Designing a nanobody against the nucleoside diphosphate kinase regulator of Massilia

Our target was the Massilia nucleoside diphosphate kinase regulator: MTHKLPRIFVSSTDFERLMARLRALPIADADRLQGLADELDRADVRDCRAMPADVVMMGSTVTFAIGTGADLTLTLVYPDEMDGQADRISVFAPVGSALLGLPVGARIEWPRPDGLTQLITIKQVS

Our starting binder was a nanobody of 126 residues: QVQLVESGGGLVQAGGSLRLSCAASGRTSSISQIGWFRQAPGKEREIVGAINLGLDRPYYADSVRGRVTISRDYAQNTVYLQMNSLKPEDTAVYYCAADTRDSYEGLYSPEDYDYWGQGTQVTVSS

Predicted starting complex, target first:
């Protein structure tokens, strides 16, 4: 079964803004981000007021760890908001795409270079 | 197996700019971080900056902060080092290096990188 993964939650505002940016991409970038586009196509899209409180949204500050690494605290932003600030991660960066729409406590399978798997763990969203 | 090839070095007058390229080939999906190092005659190899590929976040050494920018081209598996306002003390052989061990902490020492390019000479005349 190819659809056992839970759907992500995305506000209607974030959904429309993300889709607009994805549609504007050059072909090479669009191919790389097809996974995010697919996740958005099957997302649980809700009005902002109906979004769960502990879910990563655009603009959320997320505390997470990759494998056994130290906690990272970064703010999820659109690519055009990446103006050199150290505390931001683009939703189009590989890890940023993986965080969107998931709740505190979520564990995301993440590939290791050696072919094994590790976990991204979402610890806090604000 | 990862191979790295630097290009873009050359002779430039003080105050000028150069863009160095680091083209990666082989098992490029195993690369977690690309670092740029330089070695001046009679000196030890030192970090210039690095980029974490999963987070799409660059880091810069204090000696070059504000004068260099690291960026990447996803389609061509290439990382760039844009150097501006070059000074004679920037004269060195510049190397790119790859970390394949999934460290998401800053890697500032040459011993932390698994694979190295052959280097490209940058000479800044006064």

Let's look at the site. The nanobody's CDR2 loop lay across a hydrophobic patch formed by target F64, L72, L74 and V95. Around it, CDR3 met target I66 and Q118, CDR1 reached target P113, and framework Y74 leaned on target R32. Numbering runs sequentially along each chain, with no antibody scheme.

Every structure and binding outcome here was computed, not measured. A script made each set of changes to the best design so far, which I'll call the reference. Changed residues are always the binder's.

1. We began with D56G and D102N. D56 in CDR2 had rested on target A93, and D102 in CDR3 had hydrogen-bonded to target Q118. Following these changes, predicted binding was greatly reduced, so the starting design remained the reference. No reliable complex emerged. A more flexible CDR2 or the loss of negative charge may have been responsible.

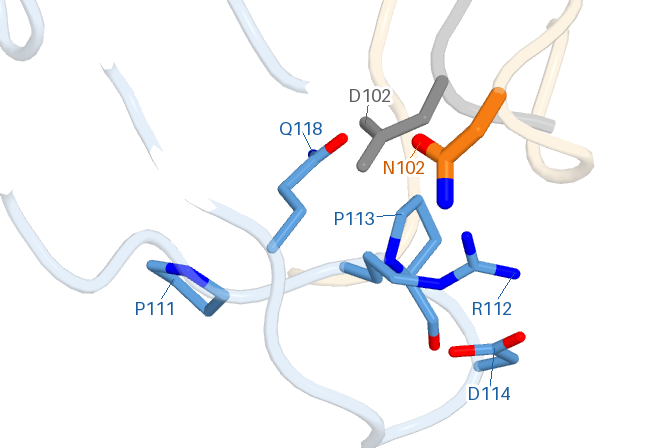
D102N overlaid on the earlier pose, with the old side chain gray, the new one orange, and target residues including R112 and Q118 blue. Here and below, any dashes link polar atoms that lie close in one sampled model; some don't hold up in repeat predictions, and the text doesn't count them.

2. Next came L53K and D56E, both in CDR2. L53 had grazed target P94, while D56 lay against target A93. The pair sharply weakened modelled binding and was dropped. The nanobody's placement was too uncertain to reveal new contacts, although a charged lysine might fit poorly where a hydrophobic leucine had been.

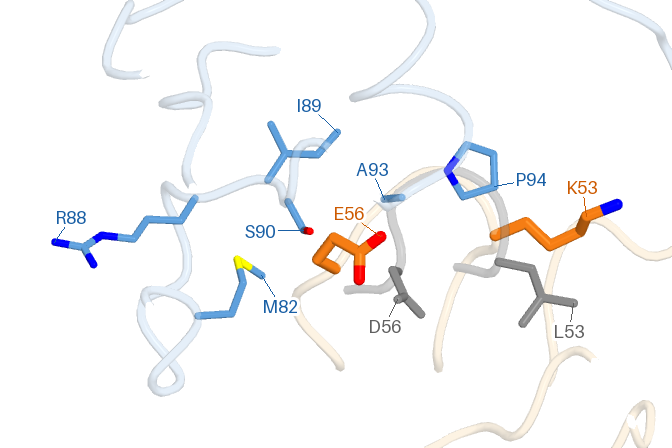
L53K and D56E overlaid on the earlier pose, near target R88, A93 and P94.

3. R27T and R57T replaced two arginines. R27 in CDR1 had brushed target P113, while R57 in CDR2 had lain on target L74 and hydrogen-bonded to the backbone of A86. This variant was expected to bind on par with the reference, which stayed. T27 had no lasting contact, T57 skimmed target M82 and R88, and binder L55 gained target I89. Neither arginine seemed essential.

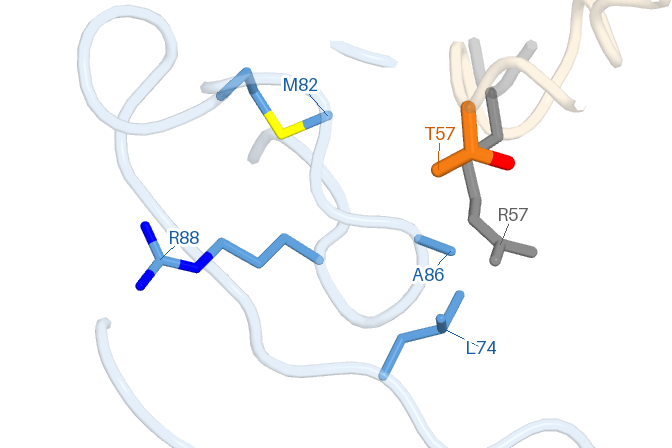
R57T with target L74, M82, A86 and R88.

4. This design combined L55Y, R57K and Y104F. L55 in CDR2 had nestled among target F64, L72 and V95, R57 had met target L74 and A86, and Y104 in CDR3 had rested on target I66. Following the changes, computed binding fell steeply, and they were discarded. There was no trustworthy pose to inspect. Tyrosine may have been too bulky at 55, but the other changes could also have contributed.

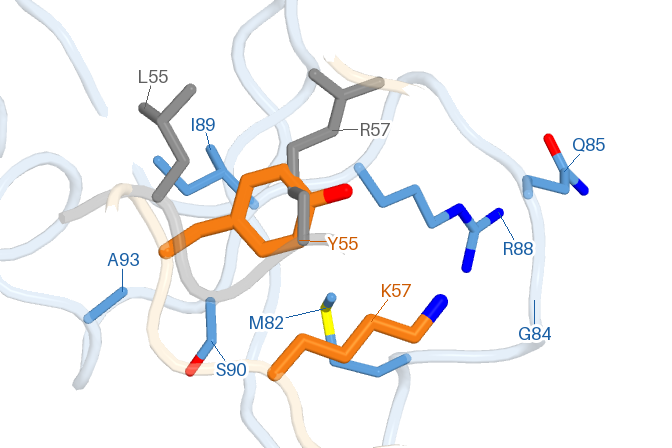
L55Y and R57K with target M82, R88, I89 and A93.

5. Then came S30E and G54L. S30 in CDR1 had sat against target P113, and G54 in CDR2 had formed a backbone-to-backbone hydrogen bond with target V95. The changes weakened predicted binding, and the reference stood. With no dependable complex, contacts could not explain the loss.

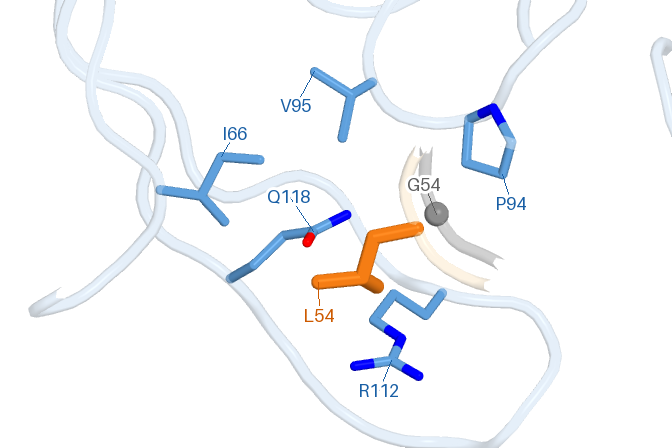
G54L with target I66, P94, V95 and R112.

6. D56E returned, now with R57V. D56 had contacted target A93, and R57 had engaged target L74 and the A86 backbone. The variant was expected to bind more strongly, and it became the reference. E56 reached target P94 as well as A93, while V57 settled against target A86 and I89. Glutamate's extra length and valine's compact, nonpolar shape plausibly suited this surface. In hindsight, that cast suspicion on L53K in design 2.

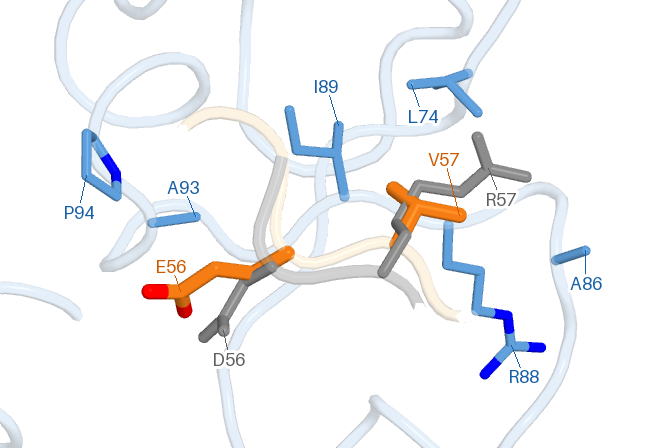
D56E and R57V with target A86, I89, A93 and P94.

7. We moved to P58H and Y104M. P58 in CDR2 had only skirted target A86, and Y104 had leaned on target I66. Following these changes, modelled binding was much reduced, and neither was kept. The nanobody could not be placed reliably. Losing either proline's rigidity or tyrosine's broad ring might account for that.

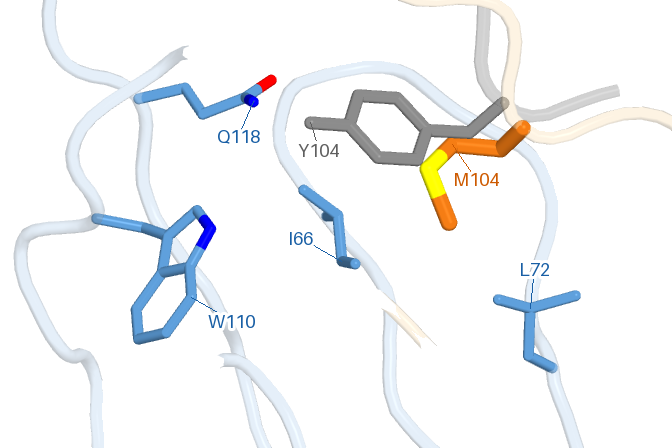
Y104M with target I66, L72, W110 and Q118.

8. S29G, G54Y and S109G altered CDR1, CDR2 and CDR3, respectively. S29 had grazed target P113, G54 had bonded to the target V95 backbone, and S109 had no regular partner. Together they strengthened predicted binding, giving a new reference. Y54 kept the backbone bond, laid its ring against target W110, R112 and P113, and hydrogen-bonded to R112. G29 brushed target P113 and D114, and G109 remained unengaged. Binder L55 also gained target I89, and binder Y104 gained target W110 and Q118. Tyrosine filling unused space was the likeliest explanation, though it was not tested alone.

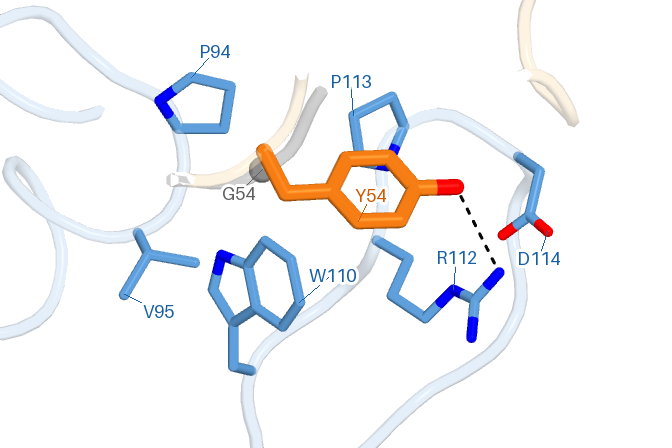
G54Y with target V95, W110, R112 and P113.

9. G29S and Y54G restored two original residues. G29 had lightly touched target P113 and D114, and Y54 had covered target W110, R112 and P113. The variant was expected to bind more weakly than the reference and was set aside. G54 retained only the backbone bond, and S29 had no stable contact. Binder L55 gained target F64, but binder V57 lost target L74 and binder Y104 lost target W110 and Q118. Apparently S109G alone could not supply the earlier gain.

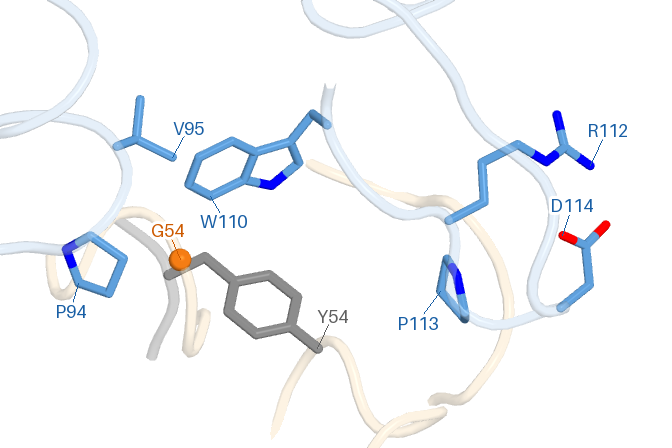
Y54G with target V95, W110, R112 and P113.

10. Next were Y54E and E56M. The Y54 ring had lain against target W110, R112 and P113, and E56 against target A93 and P94. Following the changes, computed binding was reduced, so the reference held. E54 kept just the backbone bond, and M56 reached only target A93. Binder V57 took over target I89 from binder L55, binder Y104 left target W110, and binder Y74 lost a hydrogen bond to target R32. A negative charge near target R112 seemed a poor substitute for a ring.

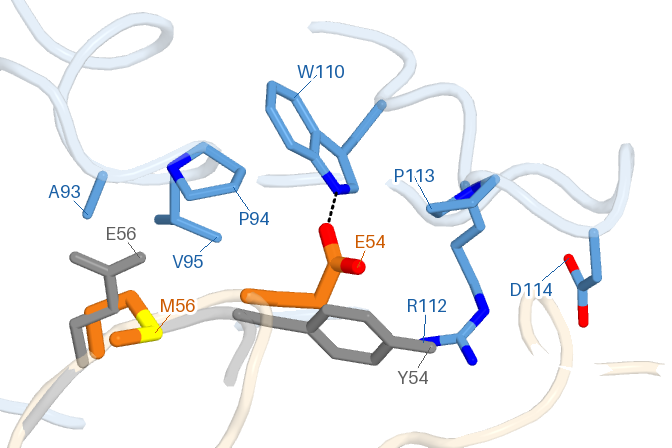
Y54E and E56M with target A93, P94, W110 and R112.

11. Here G29S was paired with L55V. G29 had skimmed target P113 and D114, while L55 had fitted among target L72, I89 and V95. The pair weakened modelled binding and was not retained. S29 actually sat more firmly on those same neighbours, but V55 no longer reached target L72, and binder Y74 lost its hydrogen bond to target R32. Valine was probably too short to span the patch.

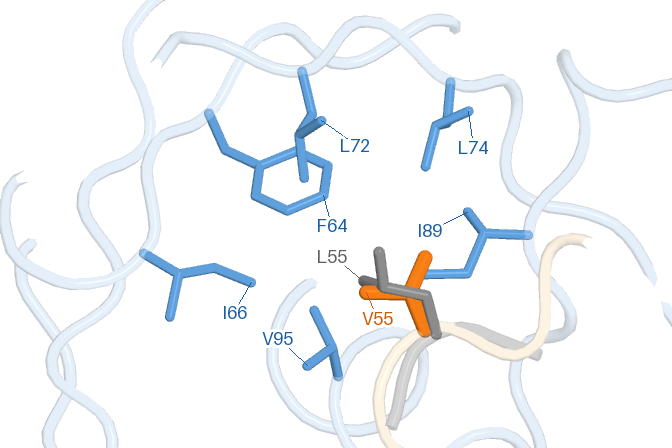
L55V with target L72, I89 and V95.

12. This design carried S30D, Y54L and S103Q. S30 had grazed target D114, Y54 had engaged target V95, W110, R112 and P113, and S103 in CDR3 had no consistent contact. It was expected to bind far more weakly, leaving the reference in place. L54 kept the backbone bond and still met target W110 and R112, but lost P113 and the hydrogen bond to R112. D30 and Q103 found no steady partners. Although binder L55 gained target F64, binder Y104 lost target W110 and Q118, and binder Y74 lost its hydrogen bond. Leucine perhaps supported the surrounding interface less well than a flat ring.

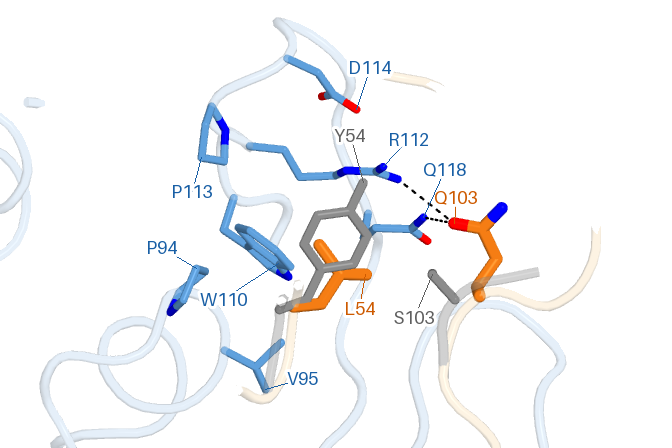
Y54L and S103Q with target W110, R112, P113 and Q118.

13. Then came L55E and Y104R. L55 had contacted target L72, I89 and V95, and Y104 had contacted target I66, W110 and Q118. Following these changes, predicted binding dropped drastically, and both were rejected. No credible pose remained. Burying charges against mostly nonpolar surfaces means shedding water with little compensation, which was the likely difficulty.

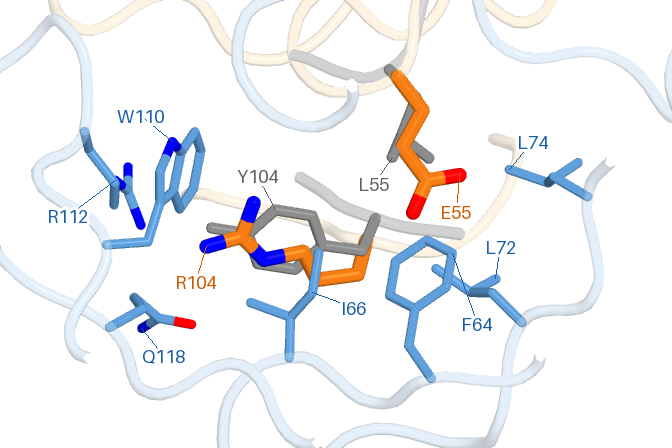
L55E and Y104R overlaid on the earlier pose, near target I66, L72 and W110.

14. Y54L and Y104V exchanged two tyrosines for aliphatic residues. Y54 had rested on target W110, R112 and P113, and Y104 on target I66, W110 and Q118. The changes greatly weakened computed binding, and the reference stayed. L54 held only the backbone bond and V104 only target I66, although binder L55 gained target F64. The smaller side chains seemingly could not cover the surface around target W110.

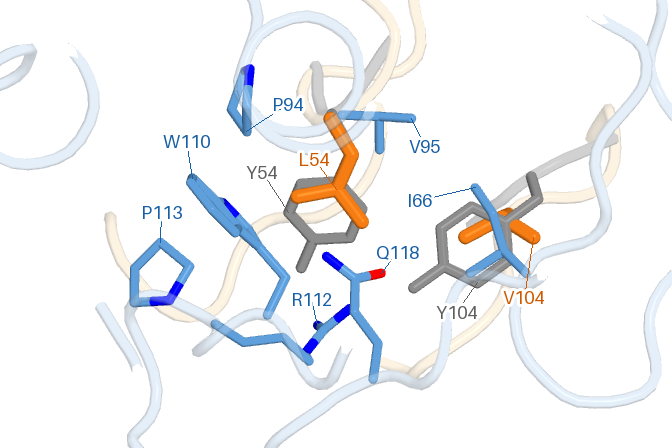
Y54L and Y104V with target I66, W110, R112 and Q118.

15. We turned to P58T and R101G. P58 now lay against target G84, while R101 in CDR3 had no persistent contact. This variant was expected to bind more strongly and became the reference. T58 only brushed target G84 and A86, G101 grazed target R112, and binder E56 lost target P94. Those contacts did not explain the gain. Removing a positive charge near target R112, or relaxing the loops, might have helped.

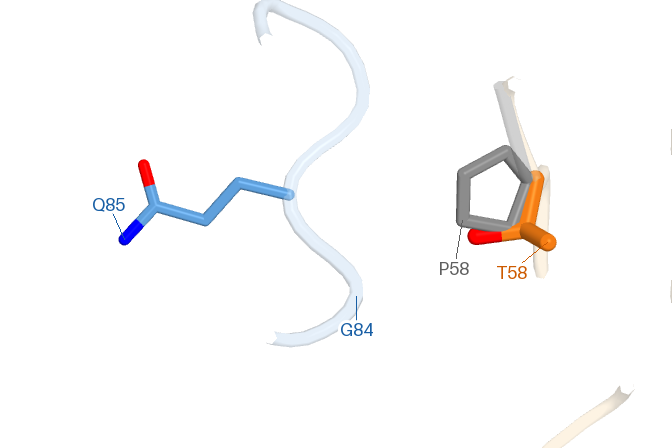
P58T with target G84 and Q85.

16. Next came G29M and Y108R. G29 had made glancing contact with target P113 and D114, and Y108 in CDR3 had no steady partner. Following the changes, predicted binding was enhanced, and both were carried forward. M29 rested on target P113, while R108 stayed unengaged. Binder E56 regained target P94 and binder Y59 met target A86, though binder V57 lost target L74. Methionine against the nonpolar proline ring was a plausible benefit, but an indirect effect of R108 remained possible.

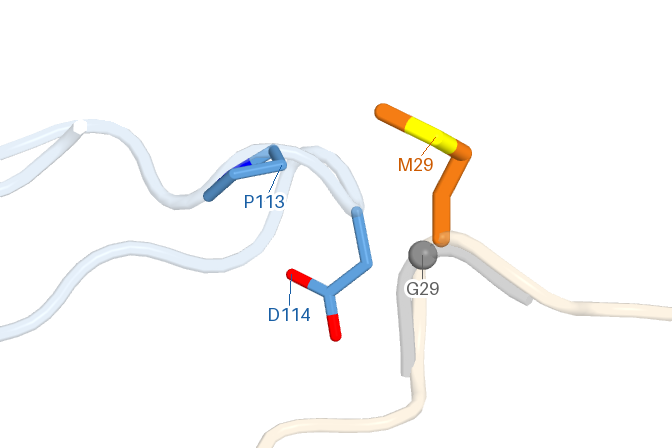
G29M with target P113 and D114.

17. L53R and L55V both fell in CDR2. L53 had lightly touched target P94, and L55 had sat among target L72, I89 and V95. They severely weakened modelled binding and were dropped. No reliable arrangement was found. The result echoed designs 2 and 11, suggesting that a positive charge at 53 and a shorter side chain at 55 might both be costly.

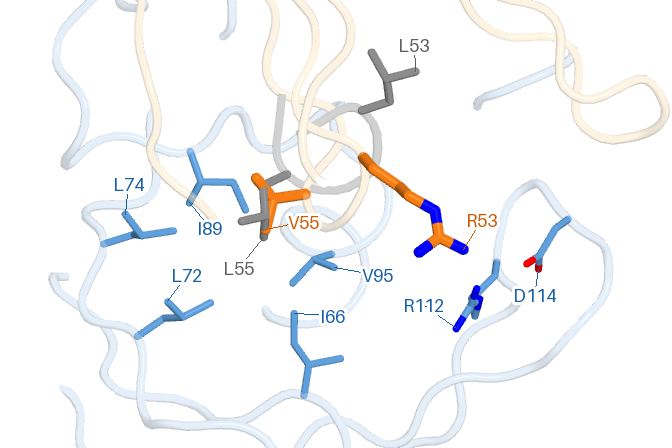
L53R and L55V with target L72, I89, V95 and R112.

18. This design introduced V57N and T58S. V57 had leaned on target A86, and T58 had skimmed target G84 and A86. The variant was expected to bind more weakly, so the reference was kept. N57 made only faint contact with target L74, A86 and R88, and S58 with target A86. Polar asparagine probably fitted this edge of the patch less snugly than valine.

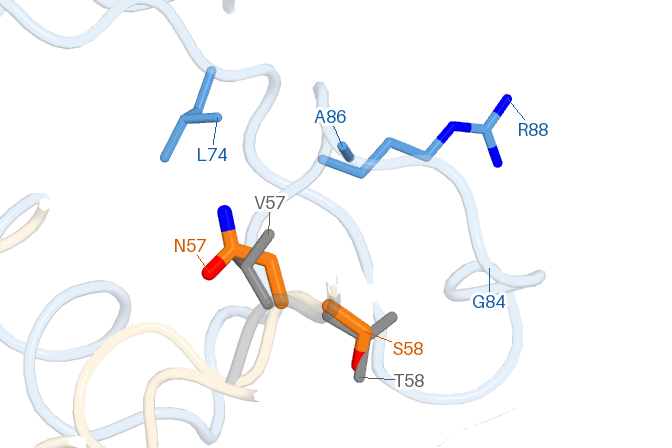
V57N and T58S with target L74, G84, A86 and R88.

The best overall was design 16, which carried S29M, G54Y, D56E, R57V, P58T, R101G, Y108R and S109G. Its interface was modelled with confidence, and its predicted binding was far stronger than the starting design's.

Its sequence was: QVQLVESGGGLVQAGGSLRLSCAASGRTMSISQIGWFRQAPGKEREIVGAINLYLEVTYYADSVRGRVTISRDYAQNTVYLQMNSLKPEDTAVYYCAADTGDSYEGLRGPEDYDYWGQGTQVTVSS

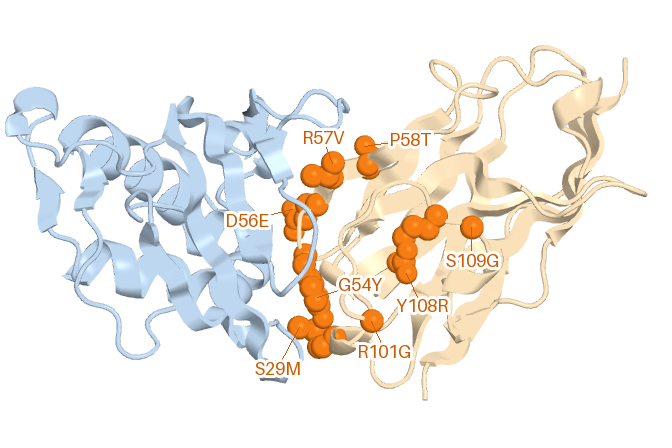
The whole final complex, with the target pale blue, the binder pale orange, and side chains that differ from the start as orange spheres.

So what did this target want from a binder? Above all, the predictions favored a CDR2 that covered its hydrophobic patch. That meant tyrosine at 54, with its backbone bonded to target V95 and its ring against W110, R112 and P113. It meant leucine at 55, long enough to span target L72, I89 and V95. Beside them, the favored pair was glutamate at 56, along target A93 and P94, and a small hydrophobic residue at 57, on target A86.

Around that core, the predictions favored tyrosine at 104, which in the best design lay on target I66 and hydrogen-bonded to Q118. Aspartate at 102 formed a salt bridge with target R112, methionine at 29 covered target P113, and binder Y59 and Y74 met target A86 and R32, respectively.

The predictions disfavored designs that removed the rings at 54 or 104, made 55 shorter, bulkier or charged, or put a positive charge at 53. Because changes always came in groups, these preferences remain inferences. The recurring theme was to keep the backbone hydrogen bond, surround it with well-fitted nonpolar and aromatic side chains, and keep charge out of the hydrophobic centre.